H33 of the target, Trafficking protein particle complex subunit 2-like protein, lay midway along a helix, with L26 and Y30 on one side, the acidic D37 and D40 on the other, and the E11–P14 loop nearby.Target sequence: MAVCIAVIAKENYPLYIRSTPTESELKFHYMVHTSLDVVDEKISAMGKALVDQRELYLGLLYPTEDYKVYGYVTNSKVKFVMVVDSSNTALRDNEIRSMFRKLHNSYTDVMCNPFYNPGDRIQSRAFDTMVTSMMIQVC

Starting binder sequence: SILNEIESLLKSGDYDRARYVSIDRVNRLSSREERVSFIFQVLGVFWQLSANKEIRKKSREIMDELMPLQ

Predicted starting complex, target first:
Amino acid sequence: MAVCIAVIAKENYPLYIRSTPTESELKFHYMVHTSLDVVDEKISAMGKALVDQRELYLGLLYPTEDYKVYGYVTNSKVKFVMVVDSSNTALRDNEIRSMFRKLHNSYTDVMCNPFYNPGDRIQSRAFDTMVTSMMIQVC
Amino acid sequence: SILNEIESLLKSGDYDRARYVSIDRVNRLSSREERVSFIFQVLGVFWQLSANKEIRKKSREIMDELMPLQ
Repeated sequence: MAVCIAVIAKENYPLYIRSTPTESELKFHYMVHTSLDVVDEKISAMGKALVDQRELYLGLLYPTEDYKVYGYVTNSKVKFVMVVDSSNTALRDNEIRSMFRKLHNSYTDVMCNPFYNPGDRIQSRAFDTMVTSMMIQVC
Repeated sequence: SILNEIESLLKSGDYDRARYVSIDRVNRLSSREERVSFIFQVLGVFWQLSANKEIRKKSREIMDELMPLQ
């Protein structure tokens, strides 16, 4: 179960961010914003190999006591960030990768809409539904 | 507005003043709800400027000081 999912423009502003409706909402937004520097470091370290290999998963960006933050970047430099509760042992690395691939596929569907302008906020019901399924995971 | 002032200070590189104005305002707010709301709005300003790497770094330092004040 993800507690926060974000889609971040190449220019580092949010296209979409959703967190569980708890008293921790500010904290999750702060954690996602904090992760931008780590994303930049990972992209720089991987360079052209990342782009050429189509392996877009950045892995664990950083942990905190209660959460783990994972990253993913598309070829267009749009970033996905996912915050997961550290106690959730059902979400191993392969499951996180699978969740990002589903998120990427849903983002691609948004981009296929000729009325959607890249860089705009994501206002797709189908995209919202996919995000909801990732935040309400039964294990 | 205070948010416009903070944005302008960050764009001009006056990070010490942006930090001071942000912290001073939080300390003047008596309720947790008002403090959380203001800190959330300040984070929104920082998001708008996140394309600039130096501003992003300084903004994170300011947020590290604001988060405990909620």

The binder, a 70-residue miniprotein, met this site through helices 3 and 4 and the loop between them. All structures and binding effects described here were predicted by computation rather than measured.

## Variant 1: W47F+K57R

W47, on binder helix 3, lay against target I8, N12, Y13, P14, V32, H33 and L36, while K57, on helix 4, had no steady partner. Following W47F+K57R, predicted binding was enhanced, and this variant became the running best. F47 contacted target P14, I17, V32, H33 and L36, and R57 formed a salt bridge with target D37. Either a better fit in this largely nonpolar pocket or the added charge pair may have helped.

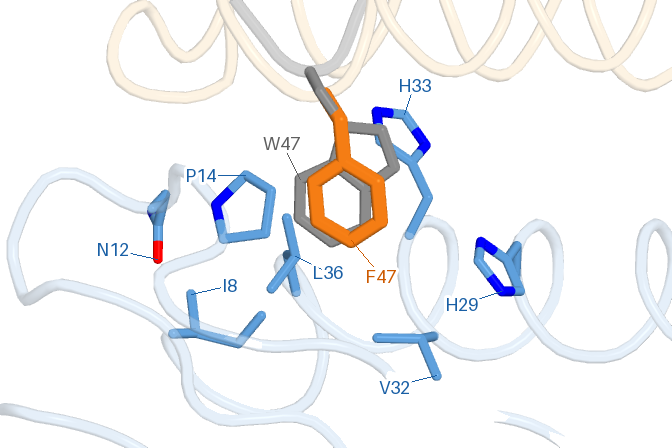
W47F, with the old side chain gray, the new one orange, and target residues including P14, V32, H33 and L36 blue. These views use one predicted model apiece and draw its polar contacts as dashes; some don't hold up in repeat predictions, and the text doesn't count them.

## Variant 2: F40M+L43D

On binder helix 3, F40 touched target E25, L26 and H29, and L43 touched target H29, Y30 and H33. In silico, F40M+L43D lowered affinity sharply, and it was not kept. M40 lost target H29, while D43 hydrogen-bonded to target H29 and H33 but left Y30. Burying a carboxylate in place of leucine probably cost more than those bonds returned.

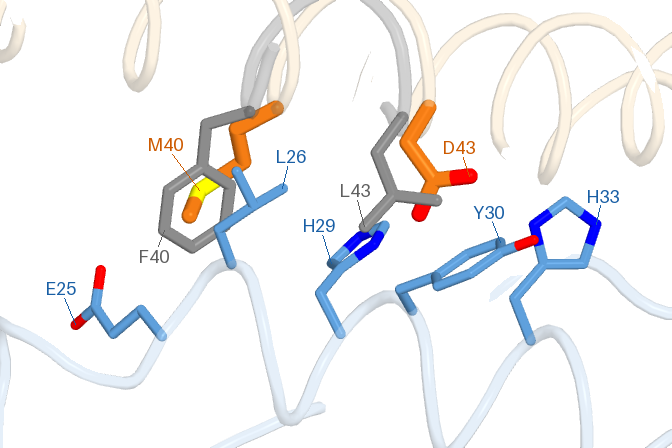
L43D and F40M beside target E25, L26, H29, Y30 and H33.

## Variant 3: F40V+S50T

Binder F40 rested on target E25, L26 and H29; loop residue S50 touched target N12 and hydrogen-bonded to H33. Adding F40V+S50T was predicted to make binding much weaker, so the running best stood. The binder could not be placed reliably on the target, leaving no contacts to interpret.

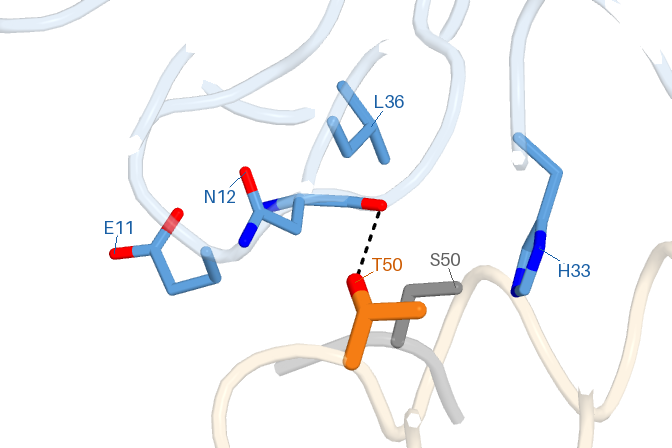
S50T with target E11, N12, H33 and L36.

## Variant 4: F46L+D64Y

Binder F46, on helix 3, grazed target H33, and D64, on helix 4, hydrogen-bonded to target Y30. Swapping in F46L+D64Y gave a weaker predicted binder, which was dropped. L46 stayed peripheral, Y64 only brushed target Y30, and binder R57 lost its bridge to target D37. The missing polar links may explain the decline.

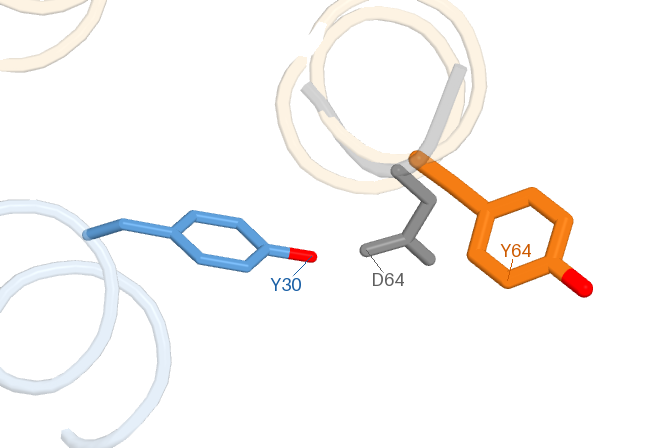
D64Y next to target Y30.

## Variant 5: F40W+F46E

Binder F40 covered target E25, L26 and H29, whereas F46 scarcely reached target H33. When F40W+F46E was introduced, modelled binding weakened greatly, and neither replacement was retained. The contacts were essentially unchanged and did not explain the loss.

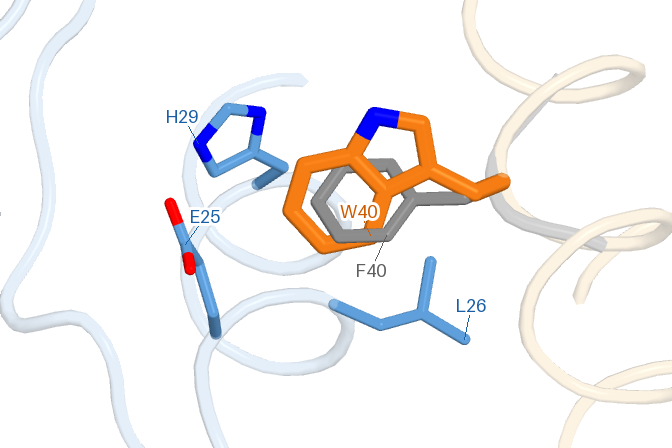
F40W against target E25, L26 and H29.

## Variant 6: F40M+F47T

Binder F40 lay on target E25, L26 and H29, and F47 filled the target pocket around P14, V32 and L36. Following F40M+F47T, computed binding was greatly reduced, and the variant was discarded. M40 kept the same partners, but T47 made only a hydrogen bond to target H33, and the binder loop lost contacts with target E11, N12 and H33. An underfilled pocket was the likely cause.

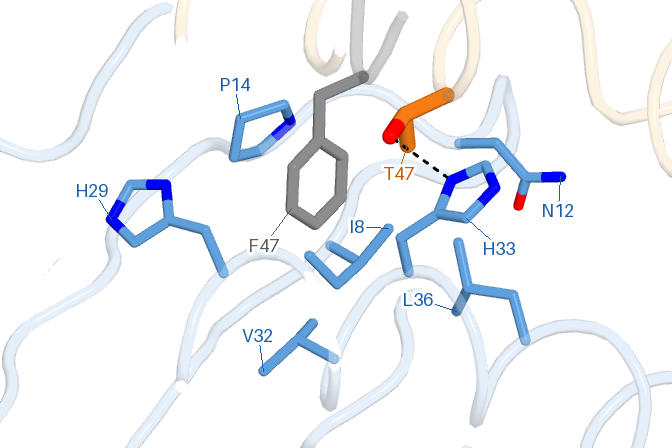
F47T among target P14, V32, H33 and L36.

## Variant 7: F40T+Q70F

Binder F40 met target E25, L26 and H29, and the terminal Q70 skimmed target L26. In silico, F40T+Q70F lowered affinity, leaving the running best unchanged. T40 hardly reached the target, although binder F70 and V36 settled against target L26. These gains apparently did not replace the packing lost at position 40.

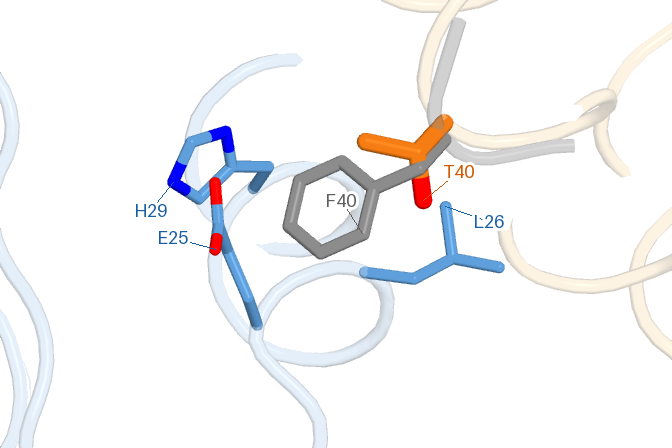
F40T near target E25, L26 and H29.

## Variant 8: F40M+S50A

Binder F40 contacted target E25, L26 and H29, while S50 touched target N12 and hydrogen-bonded to H33. Adding F40M+S50A was predicted to make binding tighter, and both joined W47F+K57R in the running best. M40 kept the partners of F40; A50 gave up the bond to target H33 but lay against target N12 and made a backbone hydrogen bond to it. A flexible methionine or a better-seated loop could have been responsible. The result also suggested that L43D and F47T, rather than F40M, drove the losses in variants 2 and 6.

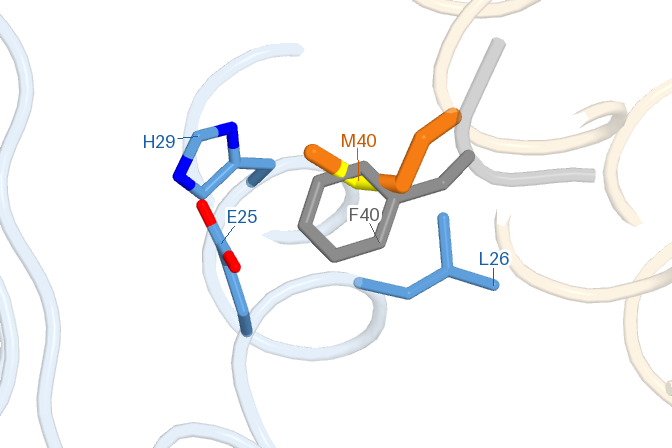
F40M beside target E25, L26 and H29.

## Variant 9: M40R+A50D

Binder M40 lay along target E25, L26 and H29, and A50 held target N12. Swapping in M40R+A50D left a far weaker predicted binder, which was rejected. R40 only grazed target E25 and L26, and D50 touched target E11 instead of N12. Charge probably suited neither site, with arginine giving up packing and aspartate approaching another acid.

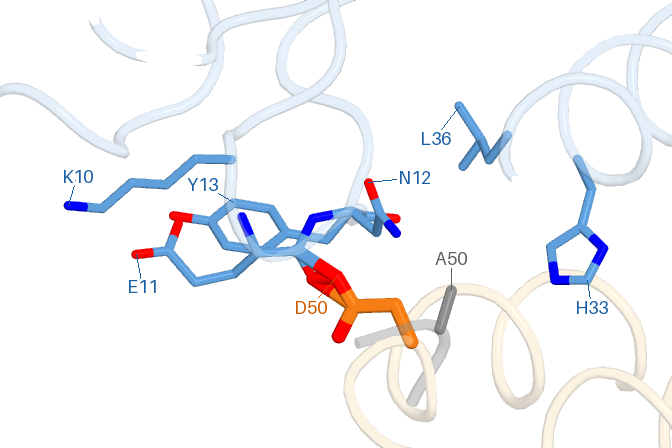
A50D with target K10, E11, N12 and Y13.

## Variant 10: M40L+F47V

Binder M40 touched target E25, L26 and H29, and F47 touched target P14, V32, H33 and L36. When M40L+F47V was introduced, predicted binding weakened markedly, and the running best stood. L40 preserved its position's contacts, but V47 lost target V32 and L36, suggesting that valine was too short to span the pocket.

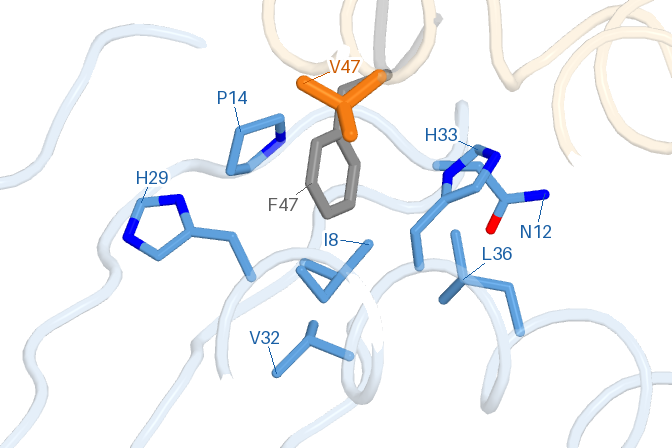
F47V among target P14, V32, H33 and L36.

## Variant 11: A51V+R57L

Binder loop residue A51 touched target E11 and shared a backbone-to-backbone hydrogen bond with it, while R57 paired with target D37. Following A51V+R57L, predicted binding was essentially unaltered, and the pair was not adopted. V51 still touched target E11, but the hydrogen bond and salt bridge were gone. Both seemed dispensable, perhaps in part because binder R56 and R60 also engaged target D37.

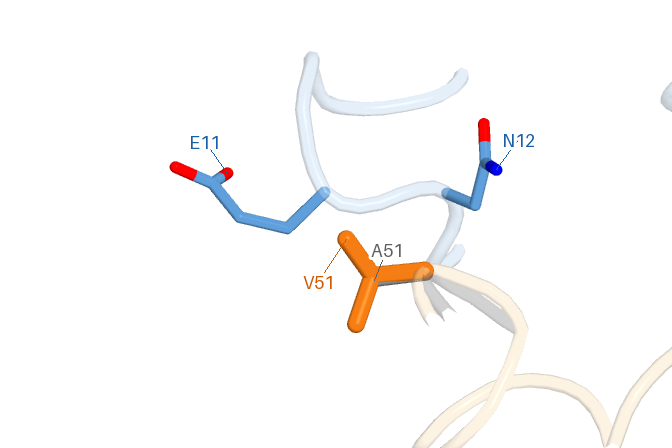
A51V next to target E11 and N12.

## Variant 12: Q48S+R56K

Binder Q48, on helix 3, brushed target Y13; R56, on helix 4, lay on target L36 and bridged D37 and D40. In silico, Q48S+R56K lowered affinity substantially, and it was set aside. S48 remained marginal, and K56 kept both salt bridges but leaned on target D37 instead of L36. Binder R60 also lost its backbone hydrogen bond with target Y30. Arginine's shape may have mattered beyond its charge.

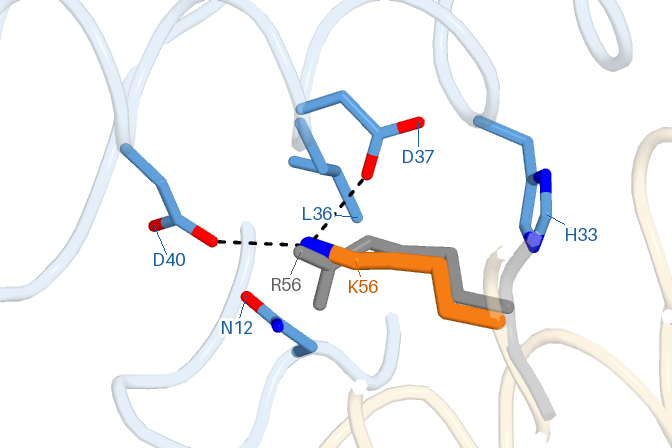
R56K facing target L36, D37 and D40.

## Variant 13: Q48L+K53Y

Binder Q48 and K53, the latter on helix 4, made only glancing contact with target Y13 and D40, respectively. Adding Q48L+K53Y was expected to make binding weaker, and neither was kept. L48 and Y53 merely skimmed target Y13 and D37, so the contacts offered no clear explanation.

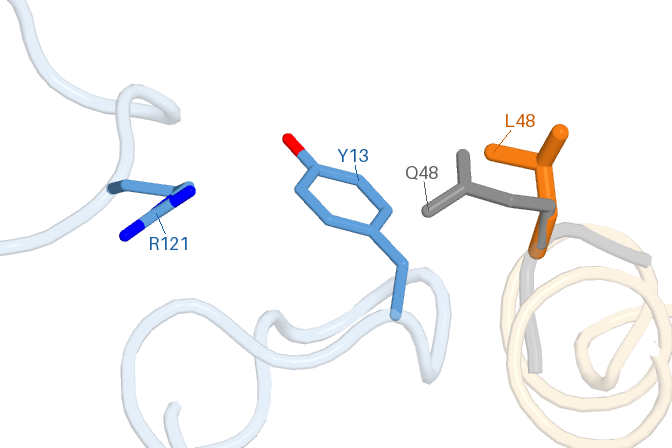
Q48L near target Y13 and R121.

## Variant 14: I39F+M63L

Binder I39, on helix 3, rested on target L26, and M63, on helix 4, on target Y30. Swapping in I39F+M63L produced a much weaker modelled binder, which was dropped. Both contacts persisted and L63 also reached target H33, but binder R60 lost its hydrogen bond with target Y30. The altered shapes may have disturbed how the helices sat together.

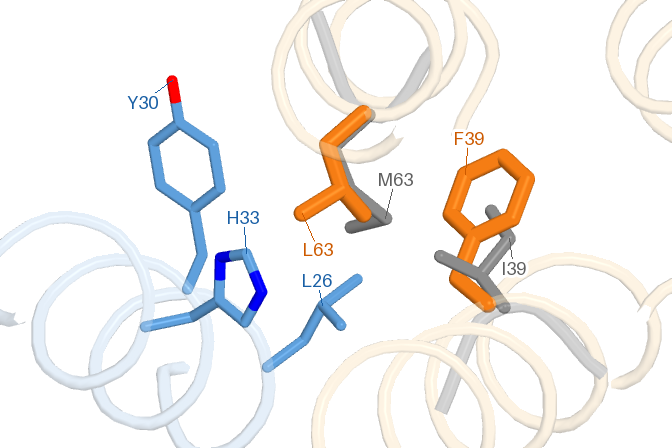
M63L and I39F with target L26, Y30 and H33.

## Variant 15: F47Y+D64H

Binder F47 occupied the pocket at target P14, V32, H33 and L36, and D64 hydrogen-bonded to target Y30. When F47Y+D64H was introduced, predicted binding stayed about the same, and the running best was retained. Y47 exchanged target V32 for Y13 and hydrogen-bonded to the target backbone at H29 and H33, while binder H64 and R60 largely released target Y30. Gains and losses may have cancelled.

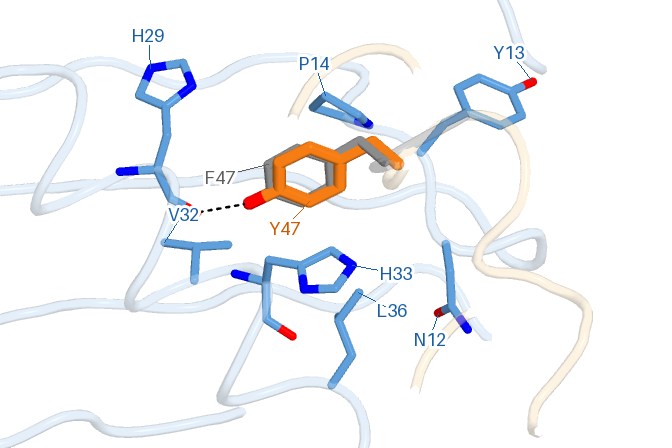
F47Y among target Y13, P14, H29, H33 and L36.

## Variant 16: M40Y+M63V

Binder M40 covered target E25, L26 and H29, and M63 covered target Y30. Following M40Y+M63V, computed binding was strongly reduced, and the variant was discarded. Both positions kept their partners, and Y40 added a hydrogen bond to target E25, but binder R60 again lost its bond with target Y30. A rigid ring or a short, branched side chain plausibly fitted less well than methionine.

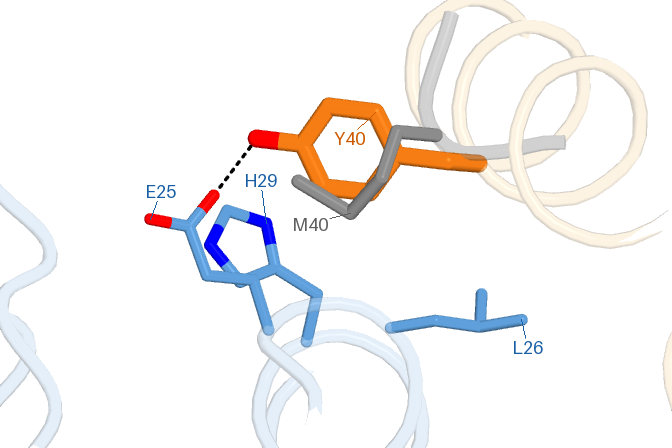
M40Y against target E25, L26 and H29.

## Variant 17: F47L+R60A

Binder F47 contacted target P14, V32, H33 and L36; R60, on helix 4, bridged target D37 and both touched and hydrogen-bonded to Y30. In silico, F47L+R60A lowered affinity, and it was not carried forward. L47 lost target V32 and L36, and A60 only grazed target H33. Poorer pocket filling, the lost arginine contacts, or both probably contributed.

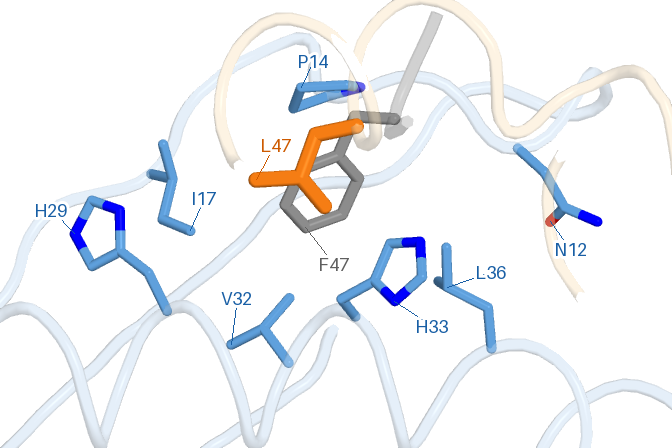
F47L among target P14, V32, H33 and L36.

## The final design

The best design overall was variant 8, carrying F40M+W47F+S50A+K57R. It was predicted to bind far better than the start, with a confidently modelled interface.

Final binder sequence: SILNEIESLLKSGDYDRARYVSIDRVNRLSSREERVSFIMQVLGVFFQLAANKEIRRKSREIMDELMPLQ

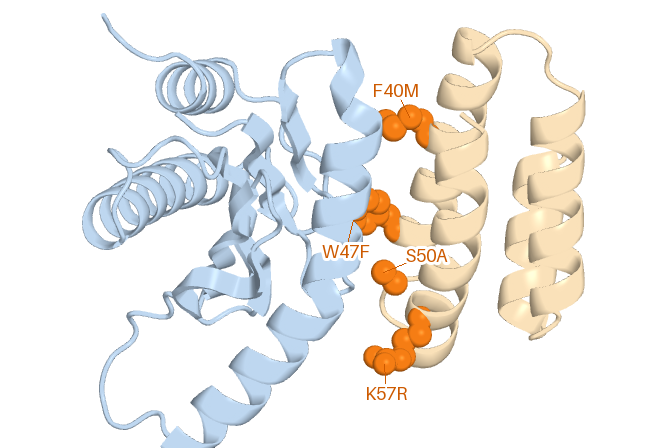
The final complex, with the target pale blue, the binder pale orange, and side chains that differed from the start as orange spheres.

Because replacements came in pairs, preferences at single positions remained inferences. The predictions favored an aromatic ring at binder position 47, in the target pocket formed by P14, V32, H33 and L36: phenylalanine served, and tyrosine appeared tolerated. They also favored a nonpolar binder surface of I39, M40, L43, M63 and M67 over target L26, H29 and Y30, and a small alanine at position 50 beside target N12.

On the polar side, the predictions favored binder arginines at 56 and 60 facing the target's acidic D37/D40 patch, and D64 bonded to target Y30; binder positions 51 and 57 seemed more forgiving. They disfavored variants with smaller, nonaromatic residues at 47, charges at 40, 43 or 50, larger rings or short branched residues at 40, or branched replacements for M63.